# Reworking a nanobody against a HicB-like antitoxin

The target is the bacterial HicB-like antitoxin of toxin-antitoxin system domain-containing protein.

Target sequence: MKTVDAVADEIRFTTEWGGLIRYVFIPDPFVSEDVGHRVTRDEAISYVRENLERYRSEARAQHGDDSREKIVILARPSGEGGRSRLED

Starting design, a nanobody numbered sequentially from its first residue: QVQLVESGGGLVQAEGSLRLSCLVSGDISSNYSGGWYRQAPGKQREFVARIYMNGYIFYADSVRGRFTISKDNSKKTLYLQMGSLQPEDTAVYYCRLSYYDYYWGQGTQVTVSS

Predicted starting complex, target first:
């Protein structure tokens, strides 16, 4: 049973916390940050699989157990440079 | 059933601009991540731009600074504003959504002449 896959250039895994099944997306640059250099998609998938509990814990800590959001995007300061404005 | 319909493609001169639209219809909330991909004749489909539901945006290096992805949830539409177009941007452009599942549009042709 796989819980991590690459969905058209996106890294995602399925997990559970707070009574909900959650789909956690990891933006590609964040995996390269963790590895310390640019990685291919296959390398990123393998790294996330090997470190799944760390990514799960990071996402859970950011969103909390009471959140009702089933689709979760891992957030980090390095992702904020391109963030869209809400009113746009 | 979710459907994606691209529009806005066409023929444009180099240095010109186009705005592509991707209308999202069907039983899906606005909590999706969206993206644009393109495929030139004889080449593999390549990533162009992605916008995550939390607002994060990423671009392929070849289009950074020239293209802008955006999303209008009230209109259920994903956009790609393309500026400073070059002949190398000629391709079929596909929109894509990521939600619980992922979906592709049928594509819209963009042709940039010199």
């Amino acid at each position: 049973m796989k819980t991590v896959d690459a969905v058209a250039d996106e890294i995602r895994f399925t997990t559970e916390w707070g009574g909900l099944i959650r789909y956690v997306f990891i933006p590609d640059p964040f995996v390269s940050e963790d590895v310390g250099h640019r990685v291919t998609r296959d390398e990123a998938i393998s790294y996330v699989r090997e470190n799944l509990e760390r990514y799960r814990s990071e996402a859970r800590a950011q969103h909390g157990d009471d959140s009702r959001e089933k689709i979760v995007i891992l957030a980090r300061p390095s992702g904020e440079g391109g963030r869209s404005r809400l009113e746009d | 059933q979710v459907q994606l319909v691209e529009s806005g493609g066409g023929l444009v001169q180099a240095e010109g601009s186009l705005r592509l639209s991707c209308l999202v219809s069907g039983d899906i909330s606005s909590n999706y991540s969206g993206g644009w991909y393109r495929q030139a004749p004889g080449k593999q489909r390549e990533f162009v731009a992605r916008i995550y539901m939390n607002g994060y945006i990423f671009y392929a290096d070849s289009v950074r600074g020239r293209f802008t992805i955006s999303k209008d949830n009230s209109k259920k539409t994903l956009y790609l504003q393309m500026g400073s177009l070059q002949p190398e941007d000629t391709a079929v452009y596909y929109c894509r959504l990521s939600y619980y599942d992922y979906y592709w549009g049928q594509g819209t042709q963009v042709t940039v002449s010199s």

The structures and the binding outcomes described here all came from a structure prediction model; none was measured in a laboratory.

## Design 1: F58Y

F58Y, in CDR2, was made on the starting design, and its predicted affinity was higher. F58 had packed on P27 and P29 of the target. Y58 kept both contacts, reached R83, and added a side-chain H-bond to the backbone of G79. The likely benefit is that tyrosine keeps the aromatic ring and adds a hydroxyl that can H-bond. Not everything improved: Y56 lost its H-bond to E80, and N54 lost a backbone H-bond to R83. F58Y was carried forward as the current lead.

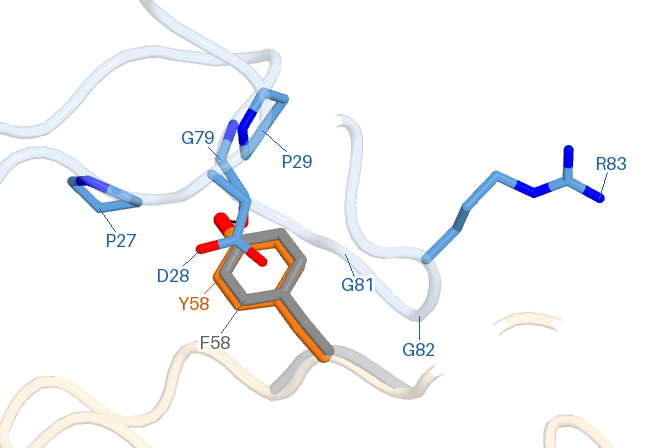
F58Y in close-up, with target residues P27, D28, P29, G79, G81, G82 and R83. Each close-up shows one of several predicted models, with close polar atoms joined by dashes; the text counts only contacts that most of the models share.

## Design 2: N31Y + I57A + Y102D

This design changed one residue in each CDR: N31Y, I57A and Y102D. It was expected to be a much weaker binder than the current lead, which stayed in place. In the lead, N31 and I57 made only marginal contact with E69 and G82, whereas Y102 packed on V7 and R12 and H-bonded to R12. The model could not place the triple mutant reliably, so its new contacts can't be read. Losing the tyrosine at 102 may have cost the most, since it had the most to lose, but the three mutations were not separated here.

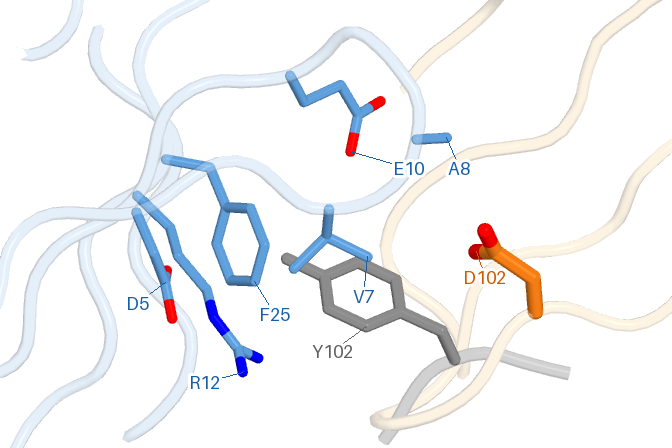
Y102D in close-up, with target residues D5, V7, A8, E10, R12 and F25.

## Design 3: R50K

R50K, in CDR2, kept the positive charge but changed the group that carries it. By the score it was far inferior to the current lead, and it was not kept. R50 had formed salt bridges with E10 and D28 in the target's loops, and its side chain had H-bonded to the backbone of A8. With K50 the model gave no trustworthy pose. Lysine can still pair with acids, so charge alone does not explain the drop, and the contacts offer no clearer reason.

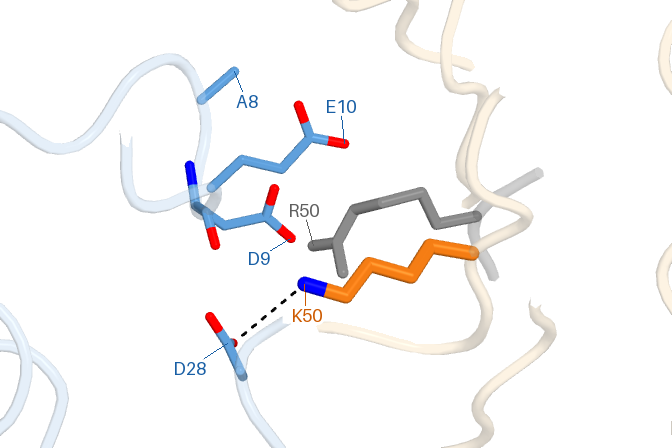
R50K in close-up, with target residues A8, D9, E10 and D28.

## Design 4: S29W + R50K + M53S

Here R50K was combined with S29W in CDR1 and M53S in CDR2. The predicted affinity was higher than the current lead's, and all three mutations were carried forward. K50 now formed a salt bridge with D28 and a side-chain H-bond to the backbone of D9, in place of R50's links to A8, E10 and D28. S53 gave up most of the packing that M53 had made on I71 and I73, and W29 had no lasting contact with the target. R50K had failed alone on this same lead, so its companions seem to matter, but the contacts don't show which one, or how.

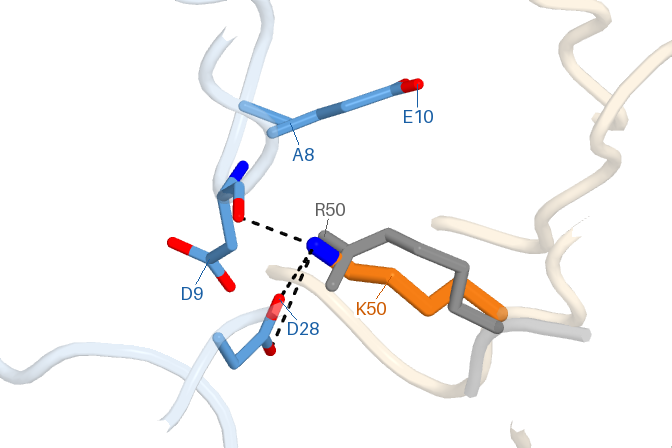
R50K in close-up, with target residues A8, D9, E10 and D28.

## Design 5: S33D + Y99K + Y102M

S33D in CDR1 was joined by Y99K and Y102M in CDR3. The design was predicted to bind far more weakly than the current lead, which was retained. S33 had only grazed E10 and I73. Y99 had packed on I71 and made a backbone H-bond to R12, while Y102 had packed on V7 and R12 and H-bonded to R12. No dependable pose emerged for the mutant. An acid at 33 would sit near the like charge of E10, and two aromatic rings were lost as well; the shared result cannot be divided among them.

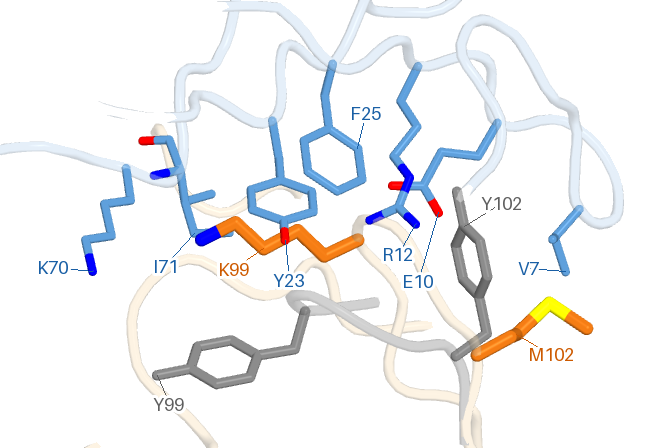
Y99K and Y102M, laid onto the earlier design's pose, with target residues V7, E10, R12, Y23, F25, K70 and I71.

## Design 6: Y52T + I57Q + Y100F

Two CDR2 mutations, Y52T and I57Q, were paired with Y100F in CDR3. This design was much inferior by the score, so the lead did not change. Y52 had packed on E10, F25, P27 and I73 and H-bonded to D28, and Y100 had packed on Y23, K70 and I71. I57 had been peripheral, near G82 and R83. The mutant's pose was too uncertain to compare. Threonine is much smaller than tyrosine and has no ring, so lost packing at 52 is a plausible contributor, though not an isolated one.

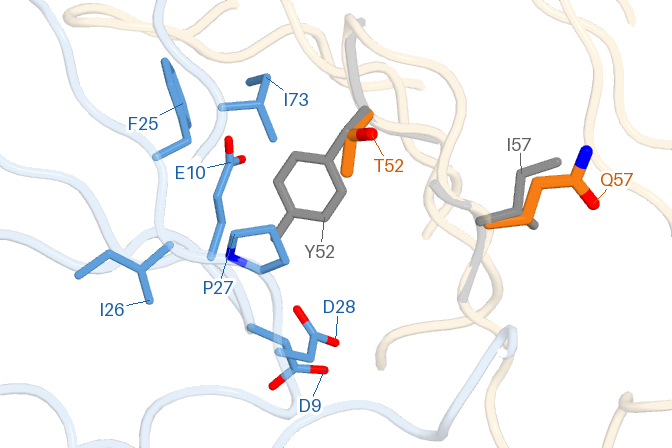
Y52T and I57Q, laid onto the earlier design's pose, with target residues D9, E10, F25, I26, P27, D28 and I73.

## Design 7: Y102D

Y102D was now made alone, on the lead carrying W29, K50, S53 and Y58. It was expected to be a far weaker binder and was dropped. Y102 had packed on V7 and R12 and H-bonded to R12. Aspartate could in principle pair with R12, yet the model found no confident arrangement. The likeliest reason is that a short, charged side chain cannot replace the tyrosine's aromatic surface.

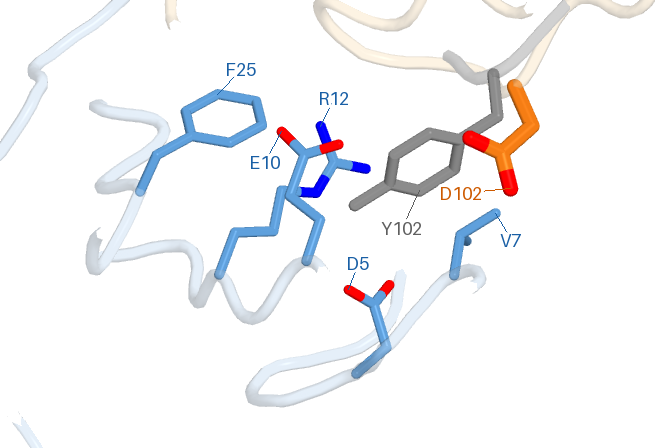
Y102D, laid onto the earlier design's pose, with target residues D5, V7, E10, R12 and F25.

## Design 8: I57K

I57K placed a lysine near the end of CDR2. Predicted affinity was far lower, and the current lead stood. I57 had touched G82 and R83 only lightly, and the model lost confidence in the pose once it was replaced. Lysine would bring a positive charge close to that of R83, which may be unfavorable. Even so, such slight contacts do not account for so large a drop.

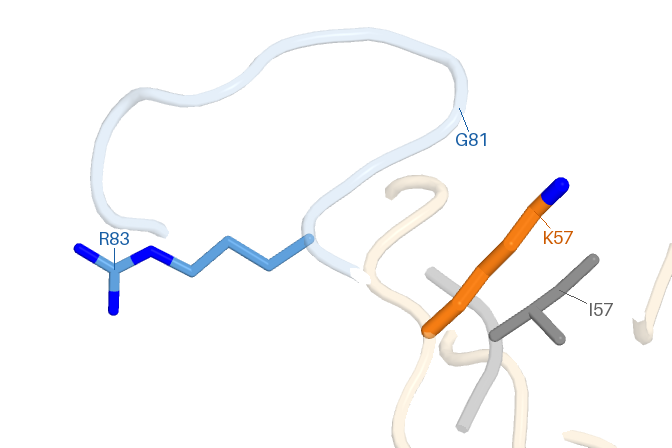
I57K in close-up, with target residues G81 and R83.

## Design 9: S33I

S33I, in CDR1, replaced a small polar residue with a larger apolar one. The result was superior by the score and became the current lead. S33 had barely met E10 and I73; I33 packed on E10 and F25. Nearby, the N31 side chain gained an H-bond to the backbone of I71 and packed on I73, while K50 added a salt bridge with E10. The gain probably reflects the extra apolar surface set against F25.

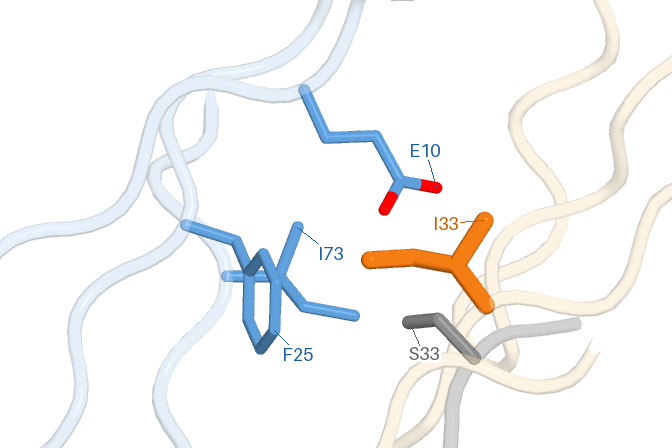
S33I in close-up, with target residues E10, F25 and I73.

## Design 10: Y99D

Y99D, in CDR3, was predicted to bind more weakly than the current lead and was set aside. Y99 had packed on I71, in one of the target's strands. D99 only skimmed R12, F25 and I71. W29 picked up contacts with K70 and I71, but D61 lost its salt bridge with R83. A charged side chain is probably a poor substitute for an aromatic one beside an isoleucine.

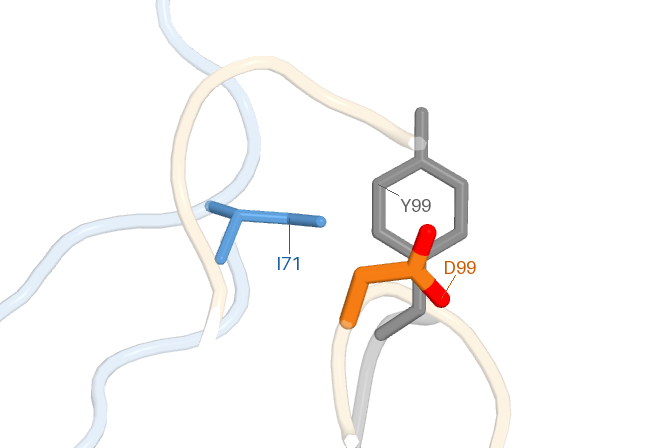
Y99D in close-up, with target residue I71.

## Design 11: S98L

S98L, also in CDR3, had a lower predicted affinity, and the lead was unchanged. S98 had H-bonded to E10 and packed on F25. L98 touched more of the target, packing on V7, E10 and F25, but could no longer H-bond to E10. R96 gained a salt bridge with D9, and Y52 moved its H-bond from D28 to E10. The extra packing apparently did not make up for leaving E10 without its polar partner at 98.

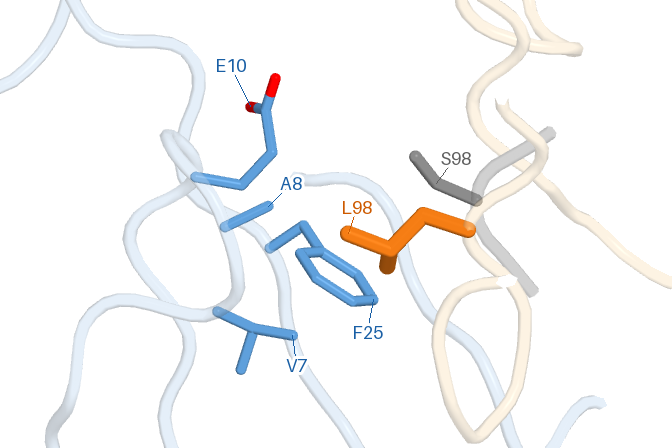
S98L in close-up, with target residues V7, A8, E10 and F25.

## Design 12: Y102D

Y102D was tested again, this time on the lead containing I33. It was inferior by the score, and the lead was kept. Here the pose could be read. Y102 had packed on R12 and F25, while D102 made only faint contact with V7 and A8. S98 also lost its H-bond to E10 and its packing on F25. This again suggests that the aromatic ring at 102 is what counts.

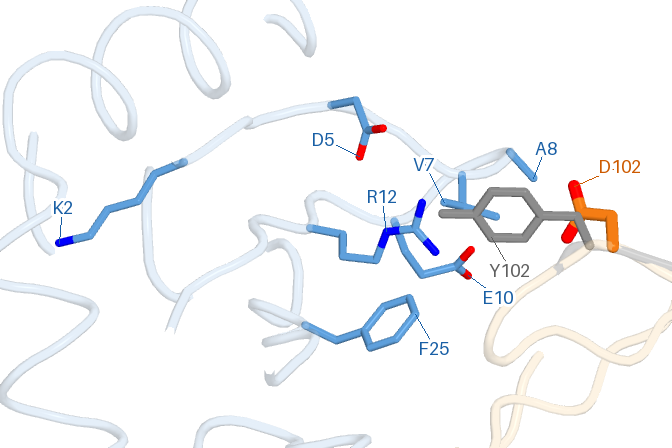
Y102D in close-up, with target residues K2, D5, V7, A8, E10, R12 and F25.

## Design 13: Y100L

Y100L, in CDR3, was expected to be a weaker binder and was not adopted. Y100 had packed on Y23, K70 and I71 and made a backbone H-bond to R12. L100 still packed on Y23 and I71, but its contact with K70 and the backbone H-bond were gone. Leucine is apolar but smaller and not aromatic, so it probably covers this patch less fully.

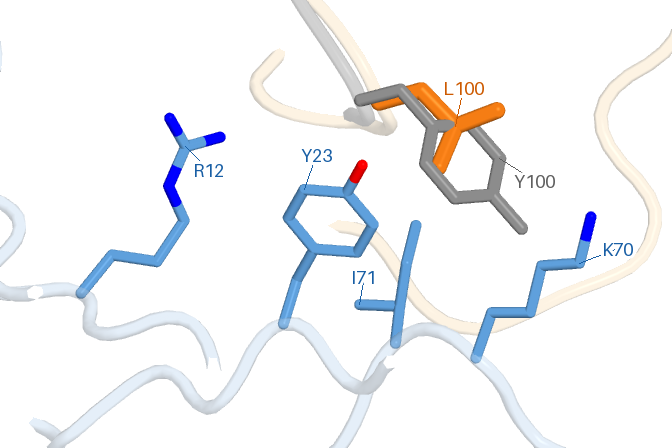
Y100L in close-up, with target residues R12, Y23, K70 and I71.

## Design 14: Y32L + Y56R + Y58K

Three tyrosines were replaced: Y32L in CDR1, and Y56R and Y58K in CDR2. Predicted affinity fell far below the current lead's, which remained. Y32 had only brushed I73. Y56 had packed on P27, A75, G79 and E80 and H-bonded to the backbone of R76; Y58 had packed on P27, D28, P29, G82 and R83 and H-bonded to the backbone of G79. The new pose was unreliable. Losing two well-packed rings at 56 and 58 is the probable problem, though neither was tested alone.

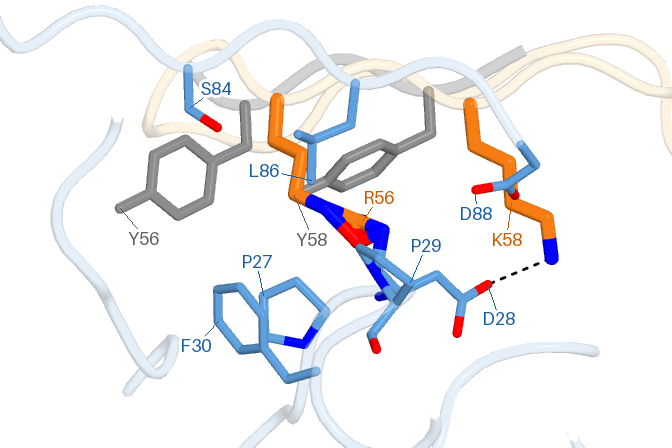
Y56R and Y58K in close-up, with target residues P27, D28, P29, F30, S84, L86 and D88.

## Design 15: K50H

K50H, in CDR2, was predicted to be a far weaker binder, and the lead was retained. K50 had formed salt bridges with D9, E10 and D28. H50 kept only an H-bond to D28. Y58 also lost its H-bond to the backbone of G79, and D61 its salt bridge with R83. Histidine is often uncharged near neutral pH, so it probably answers this acidic cluster less well than lysine.

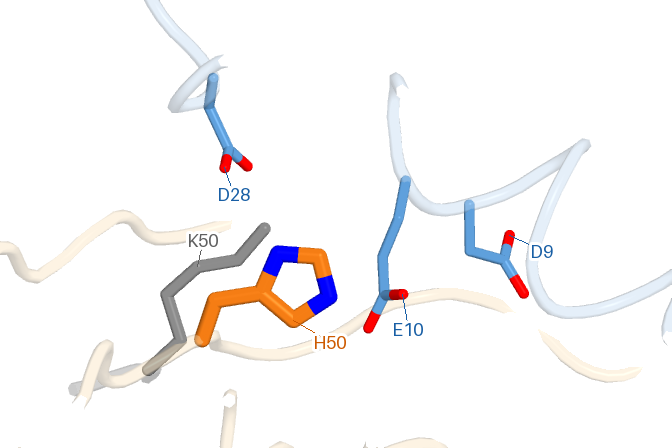
K50H in close-up, with target residues D9, E10 and D28.

## Design 16: Y32H + Y52S + Y99F

Y32H in CDR1, Y52S in CDR2 and Y99F in CDR3 were made together. By the score the design was much inferior, and it was rejected. Y32 had hardly met I73, and Y99 had packed on I71. Y52 had packed on P27 and I73 and H-bonded to D28. The model offered no pose firm enough to compare. Serine at 52 is too small to replace that packing, which may be part of the cause, but the mutations were not separated.

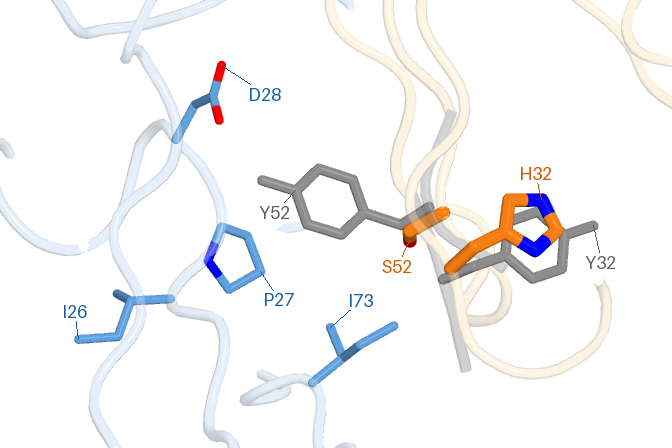
Y32H and Y52S, laid onto the earlier design's pose, with target residues I26, P27, D28 and I73.

## The best design

The overall best was the S33I design, which carries S29W, S33I, R50K, M53S and F58Y. Its predicted affinity was far higher than that of the starting design.

Final sequence: QVQLVESGGGLVQAEGSLRLSCLVSGDIWSNYIGGWYRQAPGKQREFVAKIYSNGYIYYADSVRGRFTISKDNSKKTLYLQMGSLQPEDTAVYYCRLSYYDYYWGQGTQVTVSS

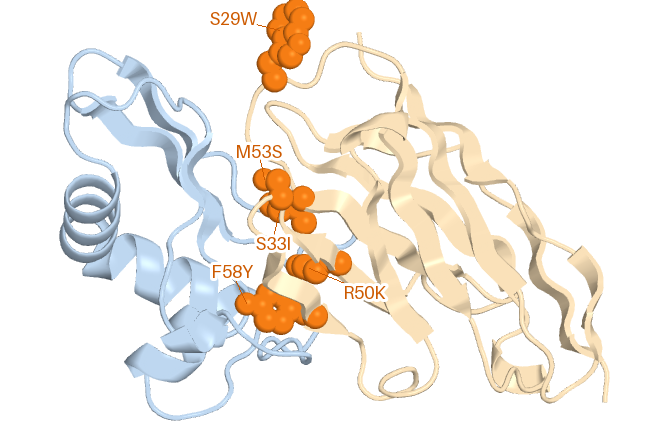
The whole final complex, with the target pale blue, the binder pale orange, and the side chains that differ from the start shown as orange spheres.

## What this target wants from a binder

The predictions favor a positive charge at 50, facing the target's D9, E10 and D28. Lysine served there in the final design and histidine did not, but R50K helped only alongside S29W and M53S, so the surroundings matter too.

They favor an apolar side chain at 33, against F25, and tyrosine at 58, where the ring meets P27 and P29 and the hydroxyl can H-bond to G79.

In CDR3, tyrosines at 99, 100 and 102 cover I71, Y23, F25 and R12. Aspartate at 99 or 102 and leucine at 100 each lowered the predicted affinity on their own. Serine at 98 is worth keeping for its H-bond to E10, since a bulkier apolar residue there scored worse.

Tyrosines at 52 and 56 look valuable from their contacts, but they were replaced only in combinations. I57 is best left alone: lysine there was strongly disfavored, for reasons the contacts leave unclear.

What to avoid, then, is an acid in place of the CDR3 tyrosines, the loss of positive charge at 50, and the trading of E10's polar partner for extra apolar bulk.